Substitutions in a nanobody designed against a DUF2007 domain

The binder covers a largely helical surface of the DUF2007 domain-containing protein from Prolixibacteraceae, where two helices and their adjoining loops present hydrophobic side chains among glutamates and lysines. All structures and changes in binding described here are computed, and none is measured.

Target sequence: MEKDLVIVYSSDQDYQVQIAKELLDENEIESFTLNQHDSVIPTIGVIELYVNKKDQENAEKILKKLKN

Starting nanobody: QVQLQESGGGLVQPGGSLRLSCAASGLTSSNFVMSWYRQAPGKERELVATTLKRGDLTQYADSVKGRFTISRDNAKNTVSLQMNSLKPEDTAVYYCNLWRLKNGKEYDYWGQGTQVTVSS

In silico complex, binder last:
Amino acid sequence: MEKDLVIVYSSDQDYQVQIAKELLDENEIESFTLNQHDSVIPTIGVIELYVNKKDQENAEKILKKLKN
Amino acid sequence: QVQLQESGGGLVQPGGSLRLSCAASGLTSSNFVMSWYRQAPGKERELVATTLKRGDLTQYADSVKGRFTISRDNAKNTVSLQMNSLKPEDTAVYYCNLWRLKNGKEYDYWGQGTQVTVSS
């Protein structure tokens, strides 16, 4: 049975995703990055950040601190 | 209790510089995201800069990139904002914010604000 992962953040700038991941880590939320490089759609440079579904609400609250 | 005190605001000419400082007292740890926000008259408060506990990870609003630099001193629980090349549109009350989420509980502390005025 795979964990239920949900997307909570995405950016085409690696530094932005690094900040988001570190912020989640500092708040003890495990997160995972995914590049969609191997699709037929050219998404190189778009990085998606996922968390376990149980953490979605807290992760979204945390990531609001990063609003542009 | 936790108290935040901003300082360093004032009146400055366009192109000038100011350094804001925020000292936090009553904290039992440095595990806070530290940020500067600003609010101009009649506008919503906006994020200016954020620094994580790992102080080399910073984020800036597009309108201030290259002109403002946030820094923090975890030993003193102090966050600062160096503001260079100031413009009239930077006029606002600037607020220090410390924030964290721990065990599902949100801790969100705000200072009283310091006025920055850039004369046109």
């Amino acid at each position: 049975m795979e964990k239920d992962l949900v997307i909570v953040y995405s950016s085409d700038q690696d530094y932005q995703v690094q900040i988001a991941k570190e912020l989640l880590d500092e708040n003890e939320i495990e997160s995972f990055t995914l590049n969609q490089h191997d699709s037929v759609i050219p998404t190189i440079g778009v990085i998606e950040l996922y968390v376990n579904k149980k953490d979605q609400e807290n992760a979204e609250k945390i990531l609001k601190k990063l609003k542009n | 209790q936790v108290q935040l005190q901003e300082s360093g605001g004032g009146l400055v000419q366009p192109g000038g510089s100011l350094r804001l400082s925020c000292a936090a007292s009553g904290l039992t740890s440095s595990n806070f995201v530290m940020s500067w926000y600003r609010q101009a008259p009649g506008k919503e408060r906006e994020l200016v800069a954020t620094t994580l506990k790992r102080g080399d990870l910073t984020q800036y609003a597009d309108s201030v990139k290259g002109r403002f630099t946030i820094s923090r001193d975890n030993a003193k629980n102090t966050v600062s904002l160096q503001m260079n090349s100031l413009k009239p549109e930077d006029t606002a009350v600037y607020y220090c914010n410390l924030w964290r989420l721990k065990n599902g509980k949100e801790y969100d502390y705000w200072g009283q604000g310091t006025q920055v005025t850039v004369s046109s």

Numbering runs sequentially along each chain, not by an antibody scheme. Substituted residues belong to the binder, and the residues they contact belong to the target. Each round is compared with the parent, the best design up to that point.

Round 1 tests Trp99Tyr in CDR3, where the tryptophan rests against target Ile62 and Lys65. In this variant, the predicted interaction is strengthened, and it becomes the parent. Tyrosine keeps both partners. Elsewhere, binder Val33 reaches target Leu23, binder Arg54 meets Glu22 and binder Gln59 hydrogen-bonds to the Lys67 backbone, while binder Leu57 leaves Gln18. The smaller ring may let the nanobody settle more closely.

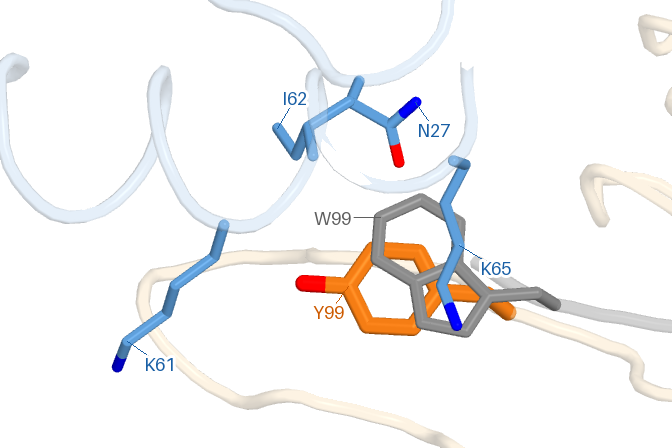
Trp99Tyr beside target Asn27, Lys61, Ile62 and Lys65, with the old side chain gray, the new one orange and target residues blue. Throughout, dashed lines are the polar contacts of just the one model drawn; the discussion ignores those that don't recur across predictions.

Round 2 combines Lys53Arg, Thr58Pro, Tyr99Trp and Leu101Phe. Lys53 lies against target Glu26 and bonds to it through the backbone, Thr58 grazes Ile19, and Tyr99 contacts Ile62 and Lys65. Leu101 rests on Asn58 and Ile62, with a backbone hydrogen bond to Asn27. The variant should bind far less tightly than the parent. It has no reliable modelled placement on the target. Neighbouring bulky rings could crowd Ile62, or proline could distort CDR2, but the effects cannot be separated.

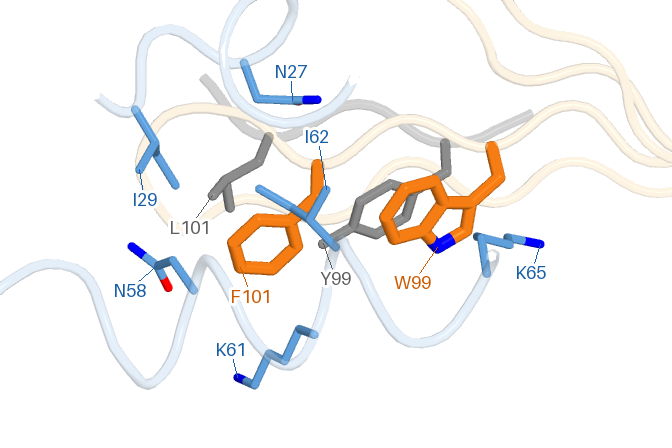
Leu101Phe and Tyr99Trp near target Asn27, Asn58, Ile62 and Lys65.

Round 3 makes Glu106Gln in CDR3, where the glutamate lies against target Lys61. This is a large predicted loss for binding, and the arrangement of the complex becomes uncertain. Glutamine keeps roughly the same shape but removes the charge. Attraction to Lys61, seen as a salt bridge in the starting design, therefore probably matters.

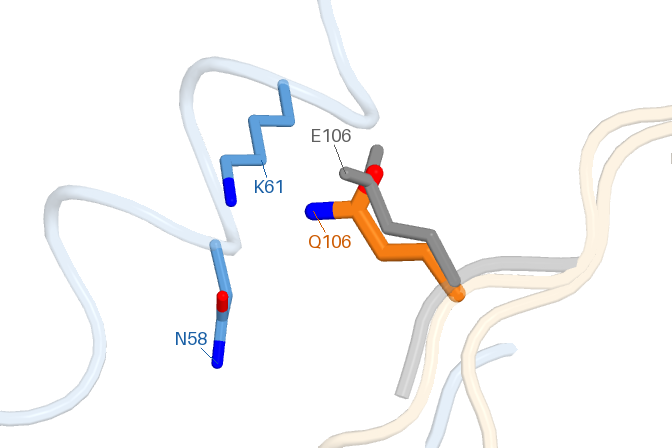
Glu106Gln laid onto the parent's pose, with target Asn58 and Lys61.

Round 4 introduces Leu52Ile, Leu57Gln, Leu101Tyr and Asp108His. In CDR2, Leu52 nestles among target Ile19, Glu22, Leu23 and Glu26, and Leu57 touches Glu22. Leu101 contacts Asn27, Asn58 and Ile62, while Asp108 forms a salt bridge with Lys65. With these swapped in, the nanobody ends up a much weaker predicted binder, without a dependable binding position. Reshaped hydrophobic contacts and the lost negative charge are both plausible causes.

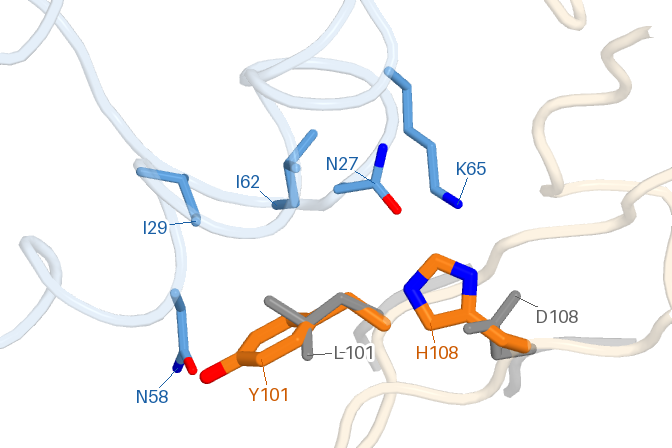
Leu101Tyr and Asp108His laid onto the parent's pose, near target Asn27, Asn58, Ile62 and Lys65.

Round 5 tests Leu52Asn alone, replacing the side chain that sits among target Ile19, Glu22, Leu23 and Glu26. When it is applied, contact with the target should weaken sharply. No well-defined complex emerges. Asparagine is close to leucine in size but polar, so it is probably a poor cover for Ile19, Leu23 and the carbon stems of the glutamates.

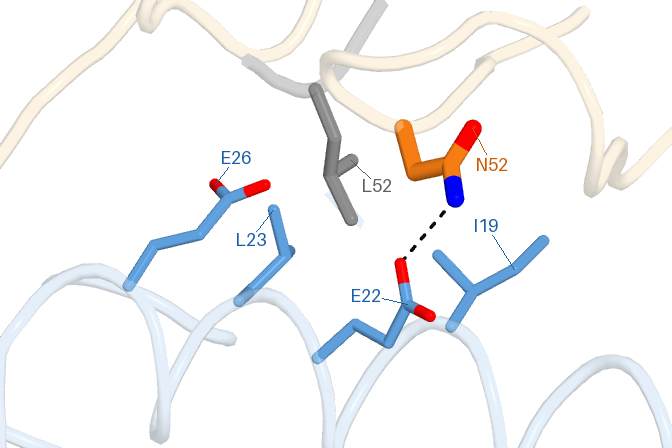
Leu52Asn with target Ile19, Glu22, Leu23 and Glu26.

Round 6 makes Lys53Tyr, at the CDR2 residue that both leans on target Glu26 and bonds to it through the backbone. Predicted affinity is essentially flat, and the parent is retained. Tyrosine keeps the hydrogen bond but gives up the packing. The main chain seems to supply the useful contact here, with no need for a positive charge.

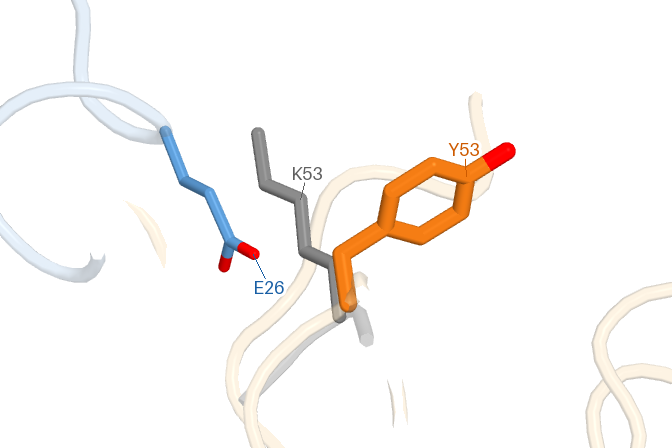
Lys53Tyr beside target Glu26.

Round 7 combines Leu52Glu, Leu57Tyr, Leu101Ile and Lys102Phe. Leu52 covers the patch around target Ile19 and Leu23, Leu57 touches Glu22, Leu101 contacts Asn27, Asn58 and Ile62, and Lys102 brushes Glu28. In this variant, the predicted interaction is greatly weakened, and its geometry is unresolved. Placing a negative charge between target Glu22 and Glu26 is a likely liability, although the other substitutions may contribute.

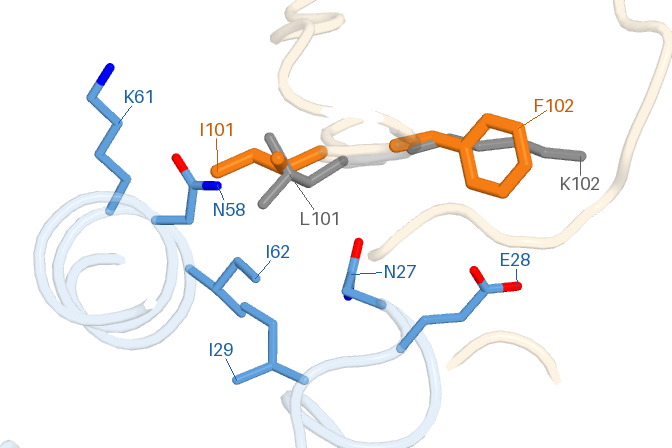
Leu101Ile and Lys102Phe near target Asn27, Glu28, Asn58 and Ile62.

Round 8 introduces Thr50Ser, Thr58Tyr, Asn97Asp and Glu106Gly. The threonines lightly touch target Lys65 and Ile19, respectively, while Asn97 hydrogen-bonds to Lys65 and Glu106 lies against Lys61. The variant should bind much less tightly than the parent, and it cannot be placed with confidence. Removing the Glu106 charge could be sufficient, as in round 3, which leaves the other effects unknown.

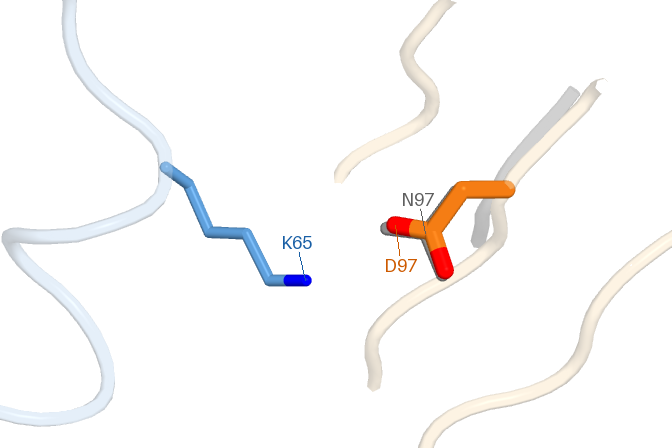
Asn97Asp laid onto the parent's pose, with target Lys65.

Round 9 joins Ser30Gly, Asn31Lys and Ser35Thr in CDR1 with Lys53Tyr. The CDR1 residues have no persistent target contacts, whereas Lys53 engages Glu26. The combination is a large predicted gain for binding and becomes the parent. Lys31 now lies against Glu26, Thr35 grazes Lys65, Tyr53 keeps the backbone bond and Gly30 makes no lasting contact. Binder Val33 and framework Leu47 gain packing on target Lys65, while binder Arg54 loses Glu22 and binder Gln59 loses its bond to Gln16. Because Lys53Tyr alone changed little, the gain probably involves CDR1. A lysine beside acidic Glu26 is chemically reasonable, but no CDR1 substitution is tested separately.

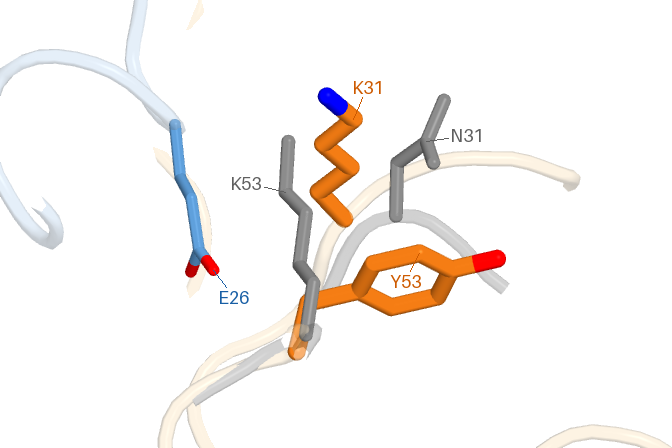
Lys53Tyr and Asn31Lys beside target Glu26.

Round 10 combines Thr28Ile in CDR1 with Arg54Asn and Gly55Pro in CDR2. Only Arg54 has a steady contact, a backbone hydrogen bond to target Glu26. With these swapped in, the nanobody ends up a stronger predicted binder, and all are carried forward. Asn54 preserves the bond, and neither Ile28 nor Pro55 engages the target consistently. The contacts do not explain the gain, though proline might stiffen the loop in a useful shape.

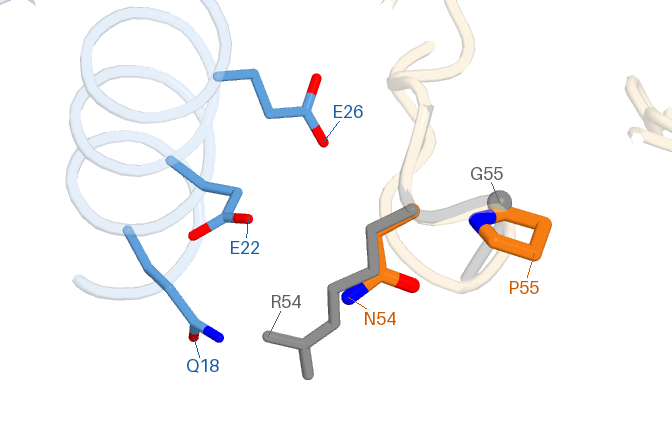
Arg54Asn and Gly55Pro near target Gln18, Glu22 and Glu26.

Round 11 tests Leu52Ile, Leu57Ser, Lys102Arg and Gly104Tyr. Leu52 occupies its usual patch, and Leu57 rests on target Ile19 and Glu22. Lys102 forms a salt bridge with Glu28, and Gly104 skims Asn58. When these are applied, contact with the target should weaken considerably. No trustworthy placement is found. Isoleucine branches closer to the backbone and serine is small and polar, so poorer coverage of Ile19 is one possible cause.

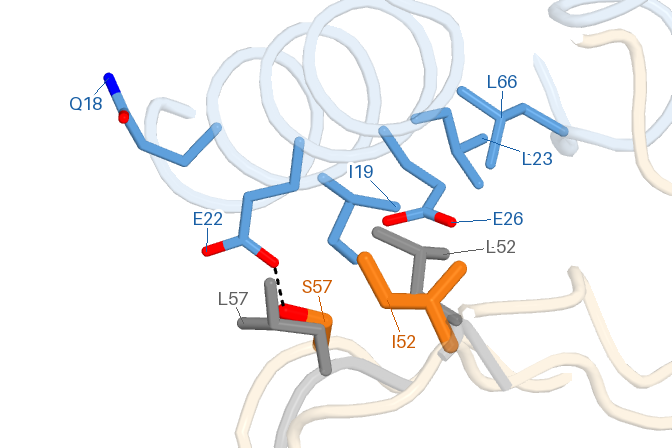
Leu52Ile and Leu57Ser near target Ile19, Glu22, Leu23 and Glu26.

Round 12 makes Leu52Ser, Leu57Met and Thr58Ile in CDR2. Both leucines contact target Ile19 and Glu22, Leu52 also reaches Leu23 and Glu26, and Thr58 grazes Ile19. Predicted affinity falls steeply, and the binding position is uncertain. A small polar residue at 52 would leave the hydrophobic patch poorly covered, consistent with round 5, but it is not isolated here.

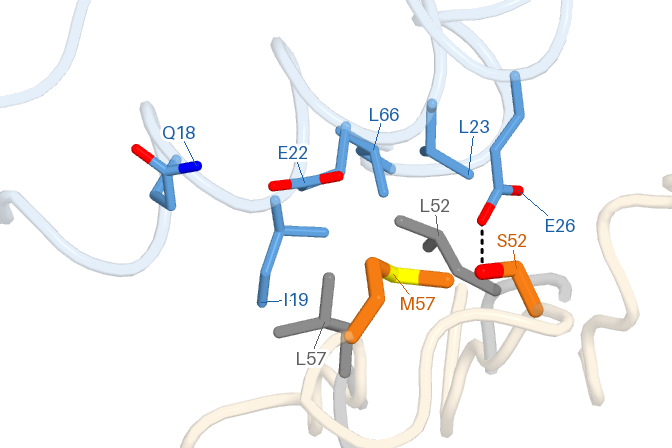
Leu52Ser and Leu57Met near target Ile19, Glu22, Leu23 and Glu26.

Round 13 tests Thr35Asp, at a residue in slight contact with target Lys65. In this variant, the predicted interaction is greatly weakened. Aspartate does form a salt bridge with Lys65, and binder Leu101 regains Ile62. However, binder Val33 loses Leu23 and Lys65, and binder Leu47 loses Leu66. The new charge pair apparently fails to repay the lost packing and the cost of shielding a carboxylate from water.

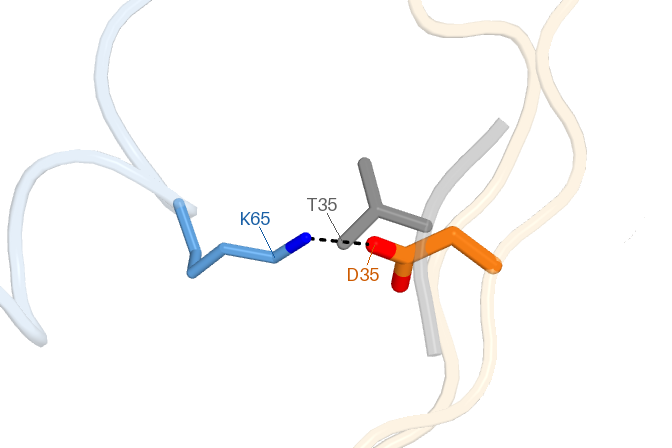
Thr35Asp beside target Lys65.

Round 14 combines Tyr53Arg, Pro55Ser, Tyr99Trp and Leu101Tyr. Tyr53 bonds to target Glu26 through its backbone, Pro55 has no steady partner, and Tyr99 rests on Ile62 and Lys65. Leu101 bonds to Asn27 and lies against Asn58 and Lys61. The variant should bind far less tightly than the parent, and no convincing complex is obtained. As in round 2, larger rings at 99 and 101 may crowd the site, although both rounds also introduce Arg53.

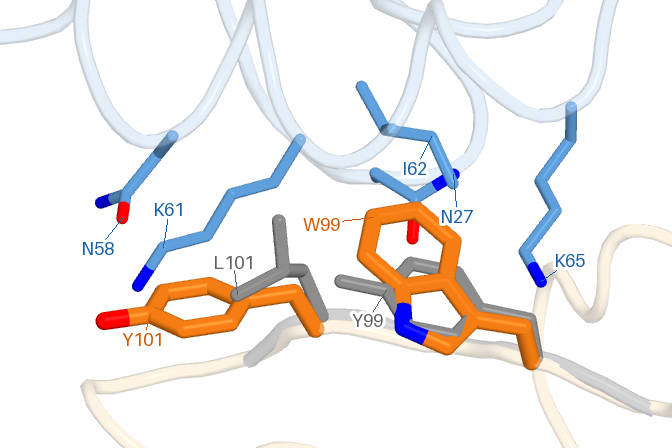
Leu101Tyr and Tyr99Trp laid onto the parent's pose, near target Asn27, Asn58, Lys61, Ile62 and Lys65.

Round 15 introduces Thr35Ser, Leu52Ile and Tyr53Phe. Thr35 brushes target Lys65, Leu52 sits among Ile19, Glu22, Leu23 and Glu26, and Tyr53 makes its backbone bond to Glu26. The set is a large predicted loss for binding, with no reliable orientation on the target. Each change is conservative, but Leu52Ile also appears in rounds 4 and 11. Its recurrence suggests that shape matters at 52 as well as hydrophobicity, without proving it.

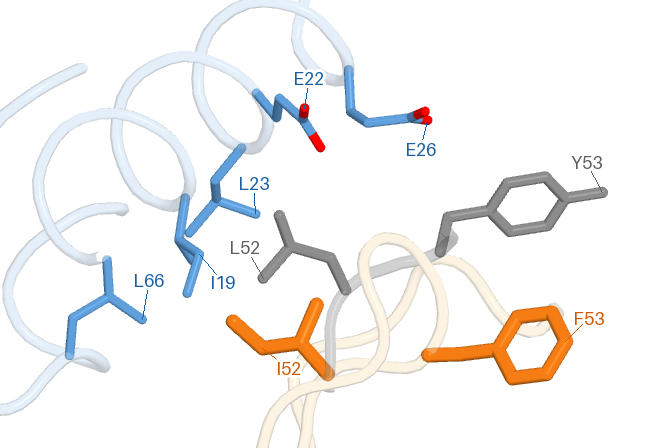
Leu52Ile and Tyr53Phe near target Ile19, Glu22, Leu23 and Glu26.

Round 16 makes Thr50Leu, Tyr53Asn, Gln59Pro and Glu106Gly. Thr50 and Gln59 hydrogen-bond to the backbone of target Lys65 and Lys67, respectively, and Gln59 also rests on Leu66. Tyr53 bonds to Glu26, and Glu106 forms a salt bridge with Lys61. With these swapped in, the nanobody ends up a far weaker predicted binder whose position is unresolved. Losing the polar side chains at 50 and 59 and the charge at 106 probably removes several anchors together.

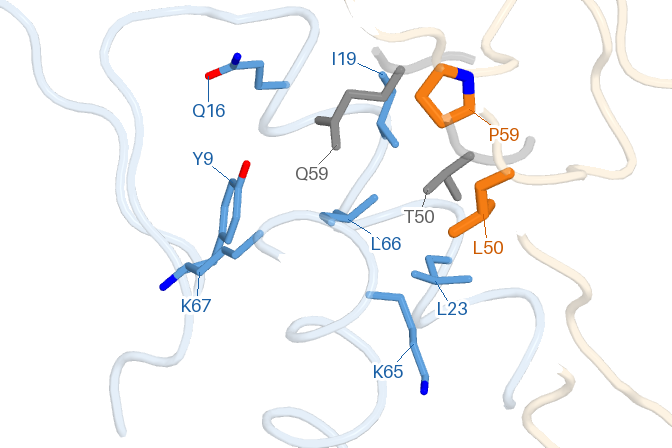
Gln59Pro and Thr50Leu near target Lys65, Leu66 and Lys67.

The best design overall comes from round 10 and carries Thr28Ile, Ser30Gly, Asn31Lys, Ser35Thr, Lys53Tyr, Arg54Asn, Gly55Pro and Trp99Tyr. It is predicted to bind far better than the starting nanobody, with moderate confidence in the modelled interface.

Final sequence: QVQLQESGGGLVQPGGSLRLSCAASGLISGKFVMTWYRQAPGKERELVATTLYNPDLTQYADSVKGRFTISRDNAKNTVSLQMNSLKPEDTAVYYCNLYRLKNGKEYDYWGQGTQVTVSS

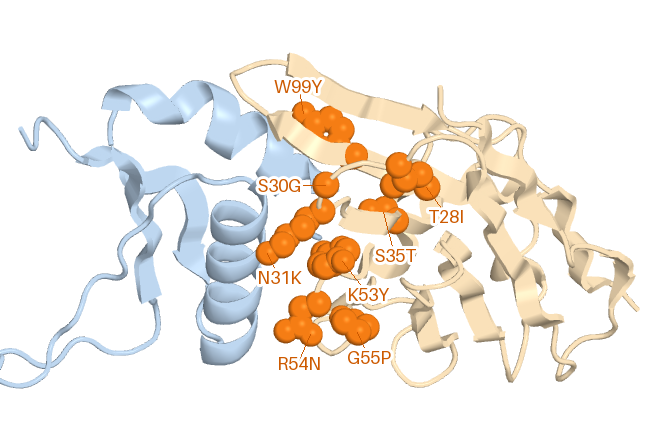
The whole final complex, with the target pale blue, the binder pale orange and side chains that differ from the start as orange spheres.

The predictions favor a hydrophobic centre bordered by complementary charges. Single substitutions support leucine at binder position 52 over target Ile19 and Leu23, tyrosine rather than tryptophan at 99 against Ile62 and Lys65, and a negative charge at 106 facing Lys61. Binder Val33, Leu47, Leu57 and Leu101 add packing, though their individual importance is untested.

Around this centre, the favored model meets target Glu26 with binder Lys31 and the backbone of positions 53 and 54. Binder Lys102 pairs with target Glu28, and binder Asp62 with target Lys67. The neutral polar binder residues Thr50, Gln59 and Asn97 hydrogen-bond to the target's Lys65 to Lys67 segment. The predictions argue against a polar residue at 52, loss of the charge at 106 and aspartate at 35, where a salt bridge comes at the expense of packing. Less directly, they also disfavor isoleucine at 52 and aromatic rings at 101.